# A minibinder against the helical face of RecX

An arginine sits among leucines, tyrosines and a valine on one helix of regulatory protein RecX, placing a long, positively charged side chain beside a largely nonpolar surface. This RecX comes from an unclassified Candidatus Omnitrophota organism, and the sequence may cover only one domain.

Target sequence: MTENENKASQFKQGYLYAVRLLTASKKSGEQLKKRLLDRGYGCELSEQILIQLQKQHLIDDEKLARDTALWAIEAKRFGRNRIAVELKKRGIAKKLVEDVLTSIDEVKERDTALNLGRDRWNRLKLVPLAKKQKRTYDYLVRRGFGFNLSREIIDDLRQESFENPRT

Starting binder, 77 residues: DDEEELVAILRRLIRLYRSGDPGNEDEIIALIAKALGIFQRMASSSSSSRRSRRRQRATRKMLLSFLRAALDDDDDD

Computed backbone of the complex, before any changes:
């Protein structure tokens, strides 16, 4: 078997393997590269396969990142720190993660955090104020809202309680 | 329209695969890639009826079966 015929056959097999993976689920270029390397196709051949899939628009990390962020925001109501974690799990490059996070609507993020915080706060109405503040703060941070934002939300909720003592 | 095009591609894949002609390999690969592209467009649609999701799962299963047939399982996968 010639070396060129063997490389051409390996390219076709690796390409079909990559297409099979993409048929099963969406993948980032980095996720797909890892799978090709793990399967034994080598770095050079794996990059050639990725280049062809990109040319064919069968992988698109920018779209995958935006779709993942939208899911995280709308279905999970995560803050930016959890969104970053979800994007990194998908193998999204650091620069693209930063671009997606920069595009997040800060007003909408704050409104989501306030609504989630208020719901938690109101479920703790029999809890002493200091403990209520800590539990609600920890909840917001765990959902991925920033420390400063979470603190501002606690301040707002405390102010609302003094102005409306029934909550 | 995308569904009709995808069905046409799958029918052609069946015919090419039944022929067993090794000269068809490149066309089969190109059609699978084209079908995947159409499938990806259909799957990203905001419409998510139960009937549409069920058809998408059936289409994925058929594409996977063609891909498994096209891959040599004895390869180092």
């Amino acid at each position: 078997m010639t070396e060129n015929e063997n490389k051409a056959s390996q390219f076709k097999q690796g390409y079909l393997y990559a297409v099979r993976l993409l048929t099963a689920s969406k993948k980032s270029g980095e996720q797909l590269k890892k799978r090709l390397l793990d399967r034994g196709y080598g770095c050079e051949l794996s990059e050639q396969i990725l280049i062809q899939l990109q040319k064919q628009h069968l992988i698109d990390d920018e779209k995958l990142a935006r779709d993942t962020a939208l899911w995280a925001i709308e279905a999970k109501r995560f803050g930016r720190n959890r969104i970053a974690v979800e994007l990194k799990k998908r193998g999204i490059a650091k620069k693209l993660v930063e671009d997606v996070l920069t595009s997040i609507d800060e007003v909408k993020e704050r409104d989501t955090a306030l609504n989630l915080g208020r719901d938690r706060w109101n479920r703790l109405k029999l809890v002493p104020l200091a403990k209520k503040q800590k539990r609600t703060y920890d909840y917001l941070v765990r959902r991925g809202f920033g420390f400063n934002l979470s603190r501002e939300i606690i301040d707002d909720l405390r102010q609302e309680s003094f102005e409306n003592p029934r909550t | 329209d995308d569904e009709e095009e995808l069905v046409a591609i799958l029918r052609r894949l069946i015919r090419l695969y039944r022929s067993g002609d090794p000269g068809n390999e490149d066309e089969i690969i190109a059609l699978i890639a084209k079908a995947l592209g159409i499938f990806q467009r259909m799957a990203s649609s905001s419409s998510s009826s139960r009937r549409s999701r069920r058809r998408q799962r059936a289409t994925r299963k058929m594409l996977l079966s063609f891909l498994r047939a096209a891959l040599d399982d004895d390869d180092d996968d």

Every structure and binding outcome here is a computed prediction, and none has been checked by experiment.

At the start, binder helix 2 pairs E25 and D26 with target K12, lays I29 and L36 along the target helix, and reaches the target's L58 loop with Q40. Binder helix 3 sets R60, L63, L64, L67 and L71 against the stretch from target L16 to A24. Each trial is built on the best design so far, the baseline, and compared with it.

## Around target T23 and L58

Trial 1: R60L+D75Q+D76R probably impairs binding severely. In the baseline, binder R60 hydrogen-bonds to the backbone of target T23 and rests against T23 and A24, while D75 only grazes target Q13 and D76 has no stable partner. The variant has no reliable placement on the target. Leucine cannot donate a side-chain hydrogen bond, which is a plausible cause, but the tail also becomes more positive near a basic surface. The baseline stays.

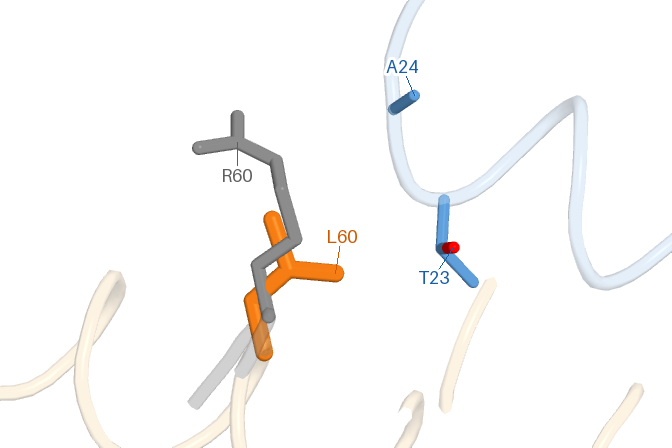
R60L beside target T23 and A24, with the old side chain in gray, the new one in orange and target residues in blue. Throughout, dashed lines are the polar contacts of just the one model drawn; the text follows the consensus of the predictions, so the two can differ.

Trial 2: the L63I variant binds the target about equally, probably. Isoleucine meets target T23 as leucine does, and binder A33 picks up a contact with target Y15. Either branching pattern seems to serve beside the threonine's methyl group. L63 is kept.

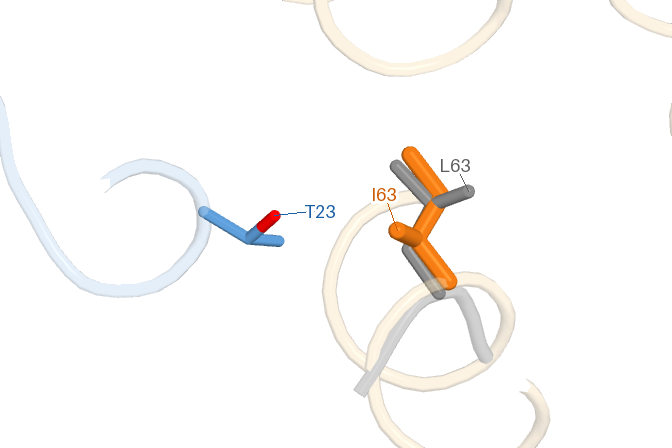
L63I beside target T23.

Trial 3 evaluates Q40G+L63H; the predicted verdict is strongly detrimental. Binder Q40 normally lies against target L58 and hydrogen-bonds to its backbone, and L63 covers target T23. Glycine removes the first side chain and can loosen a helix, while histidine replaces the second with a polar ring. No dependable complex emerges, and either change could be responsible. Both are dropped.

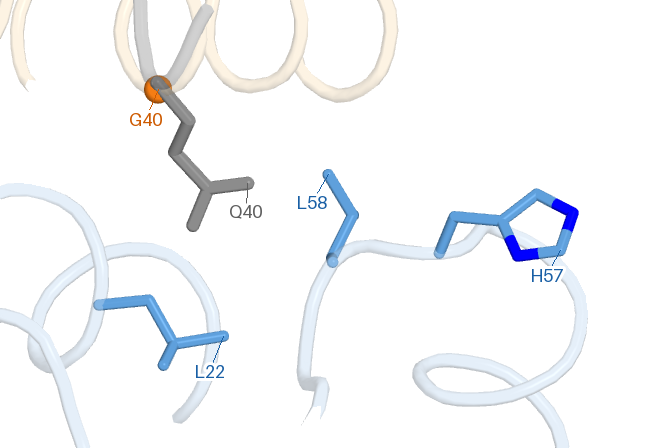
Q40G near target L22, H57 and L58, with the variant laid onto the baseline's pose.

## The edge at target K26 and K63

Trial 4: if S44D is made, binding to the target is likely to be better. The binder's serine only brushes target K26 and K63, whereas aspartate forms salt bridges with both. It also sits near the like charge of target D67, but attraction to the lysines apparently outweighs that repulsion. S44D enters the baseline.

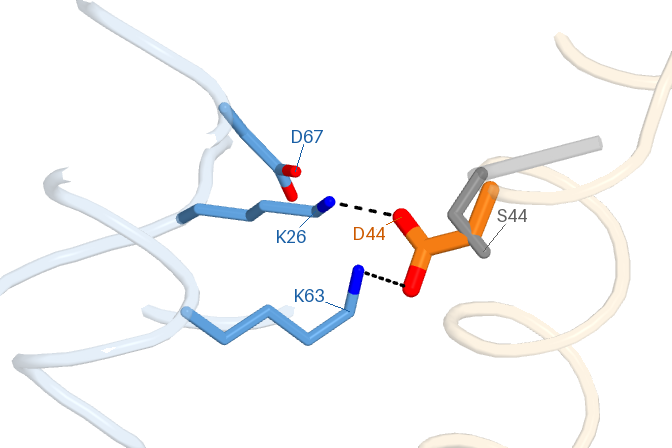
S44D with target K26, K63 and D67.

Trial 5: D44E+A70T, set against the baseline, is predicted to bind worse. Binder E44 lies along target K63 and keeps that salt bridge, but loses the one to K26, suggesting that the shorter acid fits better between the lysines. A70 lightly touches target Q13 and L16, and T70 only L16, so this change may also contribute. Binder D75 gains a backbone hydrogen bond with target R20 and a salt bridge with R39, without making up the loss. D44 and A70 stay.

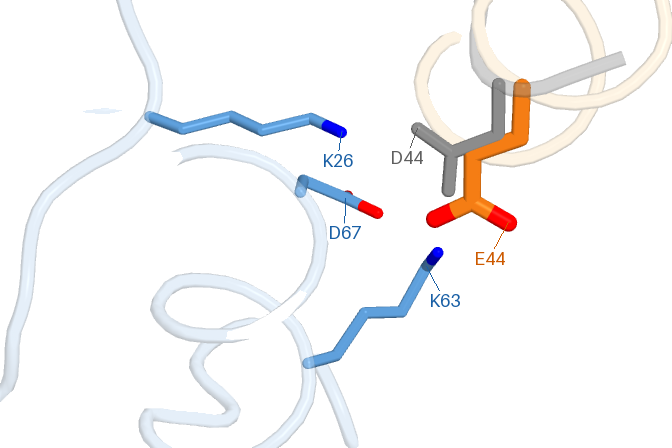
D44E with target K26, K63 and D67.

## From target K12 to R20

Trial 6: with D26Y+I29E in place, predicted binding falls sharply. Binder D26 forms a salt bridge with target K12, and I29 nestles against K12, Y15 and L16. The variant cannot be positioned with confidence. Tyrosine removes a charge pair and glutamate brings a charge to a mostly nonpolar patch, so both changes are chemically suspect. Neither is kept.

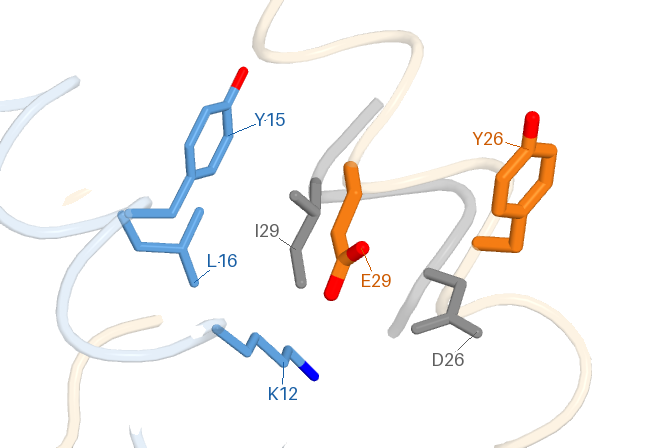
I29E and D26Y near target K12, Y15 and L16.

Trial 7: L67S+L71F probably makes no real difference to binding. Binder L67 touches target V19 and R20, and serine retains only R20. L71 spans target Q13, L16, Y17 and R20, and phenylalanine retains only L16. The thinner contacts do not explain the level outcome, though this part of helix 3 seems to have some latitude. The baseline keeps both leucines.

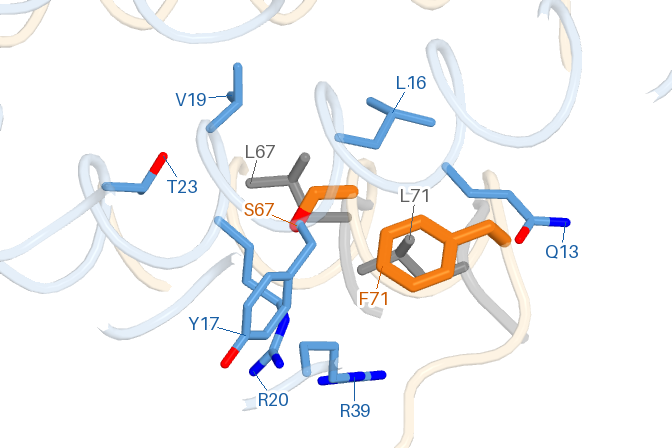
L71F and L67S near target L16, Y17, V19 and R20.

## The T23 and L58 patch and its flanks

Trial 8: the Q40Y+R60V variant binds the target far worse, probably. Binder Q40 and R60 supply hydrogen bonds to the backbones of target L58 and T23, respectively, and the variant finds no convincing binding position. Valine cannot replace arginine's bond, and a rigid tyrosine is unlikely to reproduce glutamine's geometry. Their separate costs are unknown, and both changes are discarded.

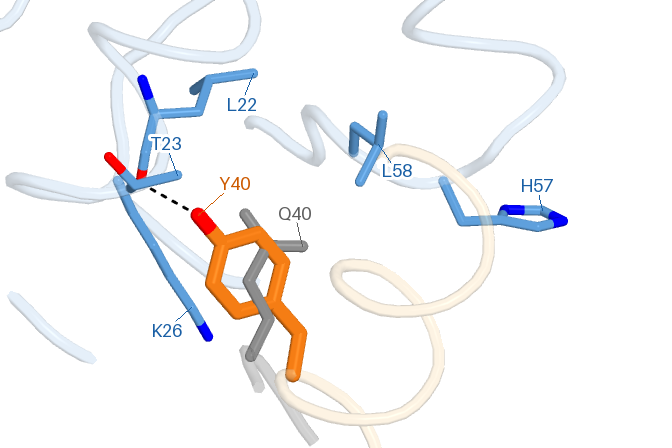
Q40Y near target L22, T23, K26, H57 and L58.

Trial 9 evaluates L63Q alone; the predicted verdict is strongly detrimental. Binder L63 lies against target T23, and with glutamine there the complex is no longer reliably modelled. Since isoleucine is tolerated, the position appears to need a nonpolar side chain, whether to cover T23 or to support the binder's own fold. That would also fit trial 3. L63 stays.

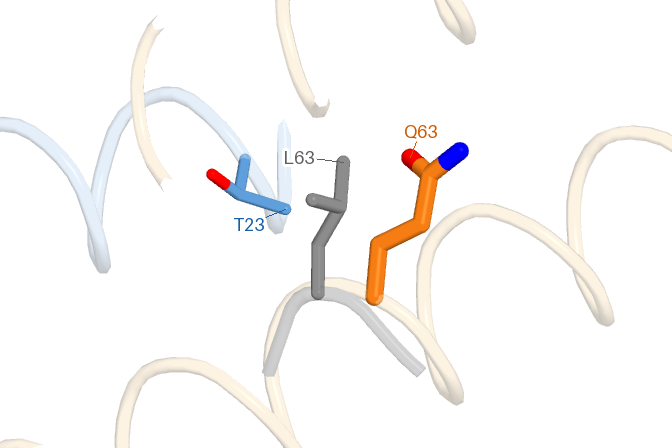
L63Q beside target T23, with the variant laid onto the baseline's pose.

Trial 10: if I32F+L63Q+L71Y is made, binding is likely to be much poorer. In the baseline, binder I32 sits at the fringe of target L16 and V19, L63 meets T23, and L71 lies on Q13, L16, Y17 and R20. The variant's position is too uncertain to assign new contacts. L63Q alone already does comparable damage, so little can be learned about the aromatic changes. None is carried forward.

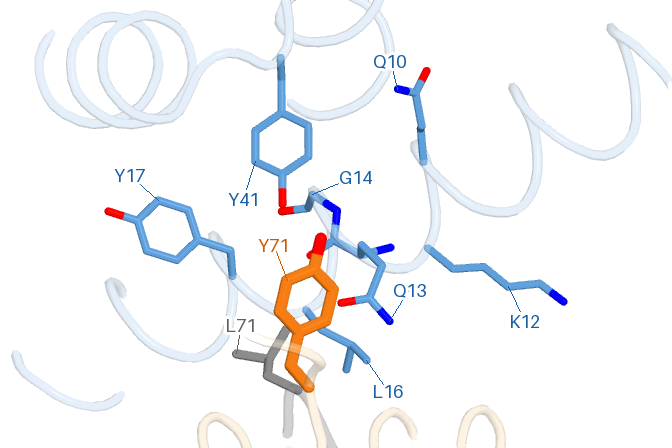
L71Y near target Q13, L16 and Y17, with the variant laid onto the baseline's pose.

Trial 11: R60K+L71F, set against the baseline, is predicted to be about equivalent. Binder K60 shifts both the packing and the backbone hydrogen bond from target T23 to A24, so lysine seems able to do arginine's job one residue along. F71 keeps target L16, Y17 and R20 but lets go of Q13, and binder Q40 adds packing against L58. The baseline is unchanged.

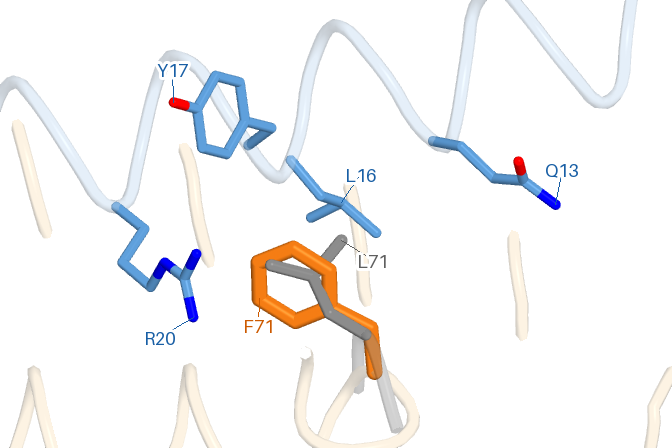
L71F with target Q13, L16, Y17 and R20.

Trial 12: with G37V in place, predicted binding falls steeply. The binder's glycine hardly reaches target L58, while valine presses against it. An added nonpolar contact does not by itself explain such a loss. Possibly the branched side chain crowds a close approach or strains helix 2. G37 stays.

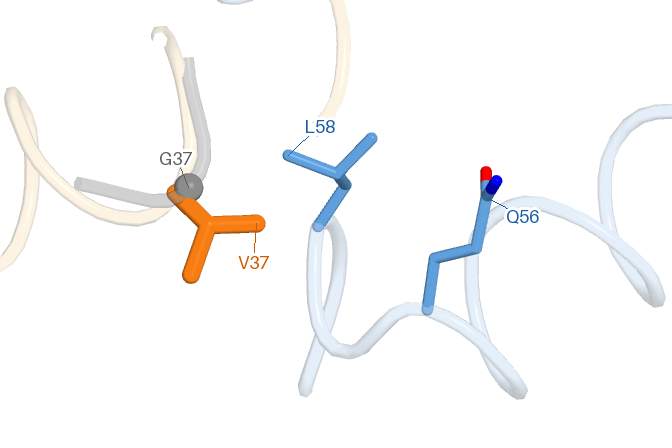
G37V near target Q56 and L58.

Trial 13: L63Q+L64K+D73E probably impairs binding severely. Binder L63 and L64 both contact target T23, and D73 forms a salt bridge with target R39. The variant yields no trustworthy arrangement. L63Q is enough to account for this, so the effects of a charge at position 64 and a longer acid at 73 remain hidden. The set is dropped.

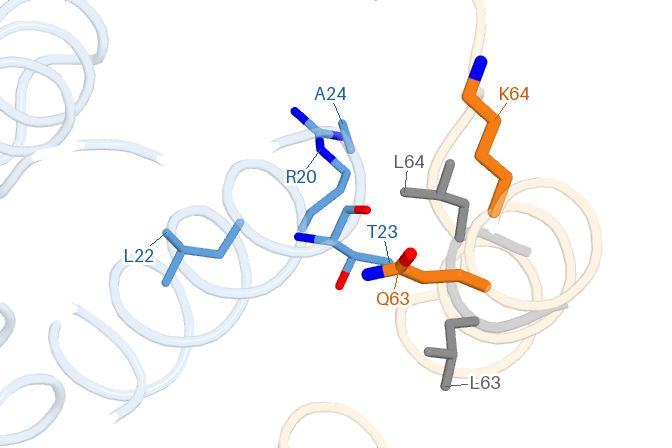
L64K and L63Q near target R20, L22, T23 and A24, with the variant laid onto the baseline's pose.

## Target R39, R20 and L16

Trial 14: the R15A+R60K+D73E variant binds the target better, probably. Binder D73 pairs only with target R39, but the longer E73 bridges to both R39 and R20 and lies along R20. K60 touches target T23 and A24, with its backbone hydrogen bond moved to A24, and binder F39 gains contact with T23. Binder position 15 has no consistent target contact before or after. Given the level result with R60K in trial 11, E73 is an appealing explanation, although it is not isolated. All three changes join the baseline.

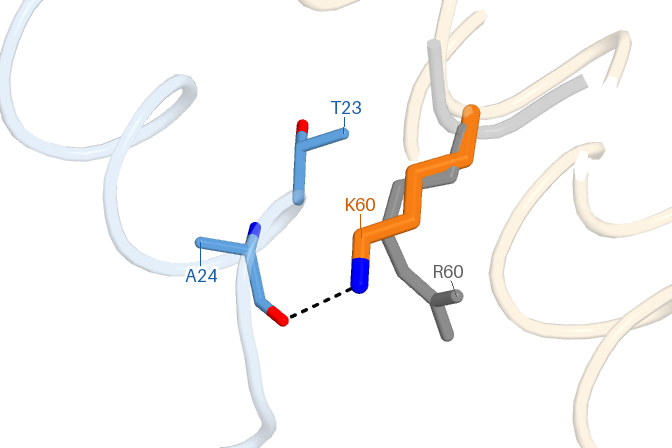
R60K with target T23 and A24.

Trial 15 evaluates I14E+I32F; the predicted verdict is beneficial. In this baseline, binder I32 contacts target L16 and V19, whereas F32 rests on L16 alone. Binder position 14 makes no lasting target contact in either form. Elsewhere, binder A33 gains target Y15 and L67 gains L16 and T23, while E25 loses its packing on K12, and F39 and K60 lose theirs on T23. The larger ring may reseat the helices, but the gain belongs to the pair. Both changes are kept.

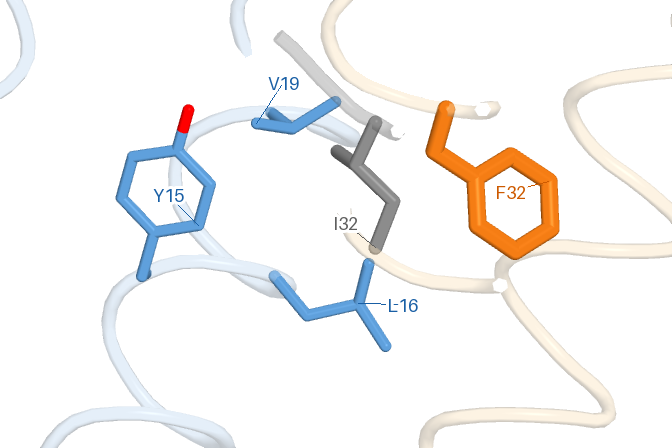
I32F near target Y15, L16 and V19.

## The assembled interface

The best design overall carries I14E+R15A+I32F+S44D+R60K+D73E. It is predicted to bind far better than the start, with a confidently modelled interface.

Final binder: DDEEELVAILRRLEALYRSGDPGNEDEIIALFAKALGIFQRMADSSSSSRRSRRRQRATKKMLLSFLRAALDEDDDD

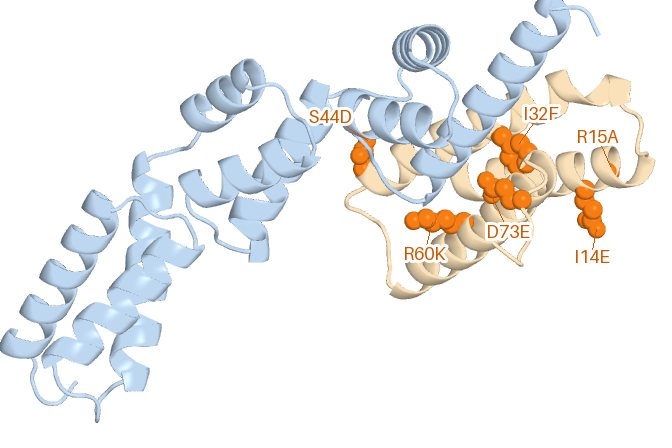
The whole final complex, with the target in pale blue, the binder in pale orange and side chains that differ from the start as orange spheres.

## What RecX wants from a binder

The predictions favor a nonpolar strip over target Y15, L16, V19, L22, T23 and L58, supplied by binder I29, F32, A33, L36, L64 and L67, with L71 against Y17 and R20. Positions 67 and 71 show some tolerance. Position 63 favors leucine or isoleucine, even though it is not among the final design's direct contacts.

Around that strip, the predictions favor acids facing the target's basic residues: binder E25 and D26 at K12, the short D44 between K26 and K63, and the longer E73 between R20 and R39. They also favor keeping hydrogen bonds to the target backbone, from Q40 to L58 and from lysine or arginine at position 60 to A24 or T23.

The clearest things to avoid are glutamine at binder position 63 and valine in place of G37, each predicted to be very costly alone. Putting a charge at 29, removing the acid at 26, lengthening D44, or replacing Q40 or the basic residue at 60 also looks unfavorable, though that evidence comes only from combined changes.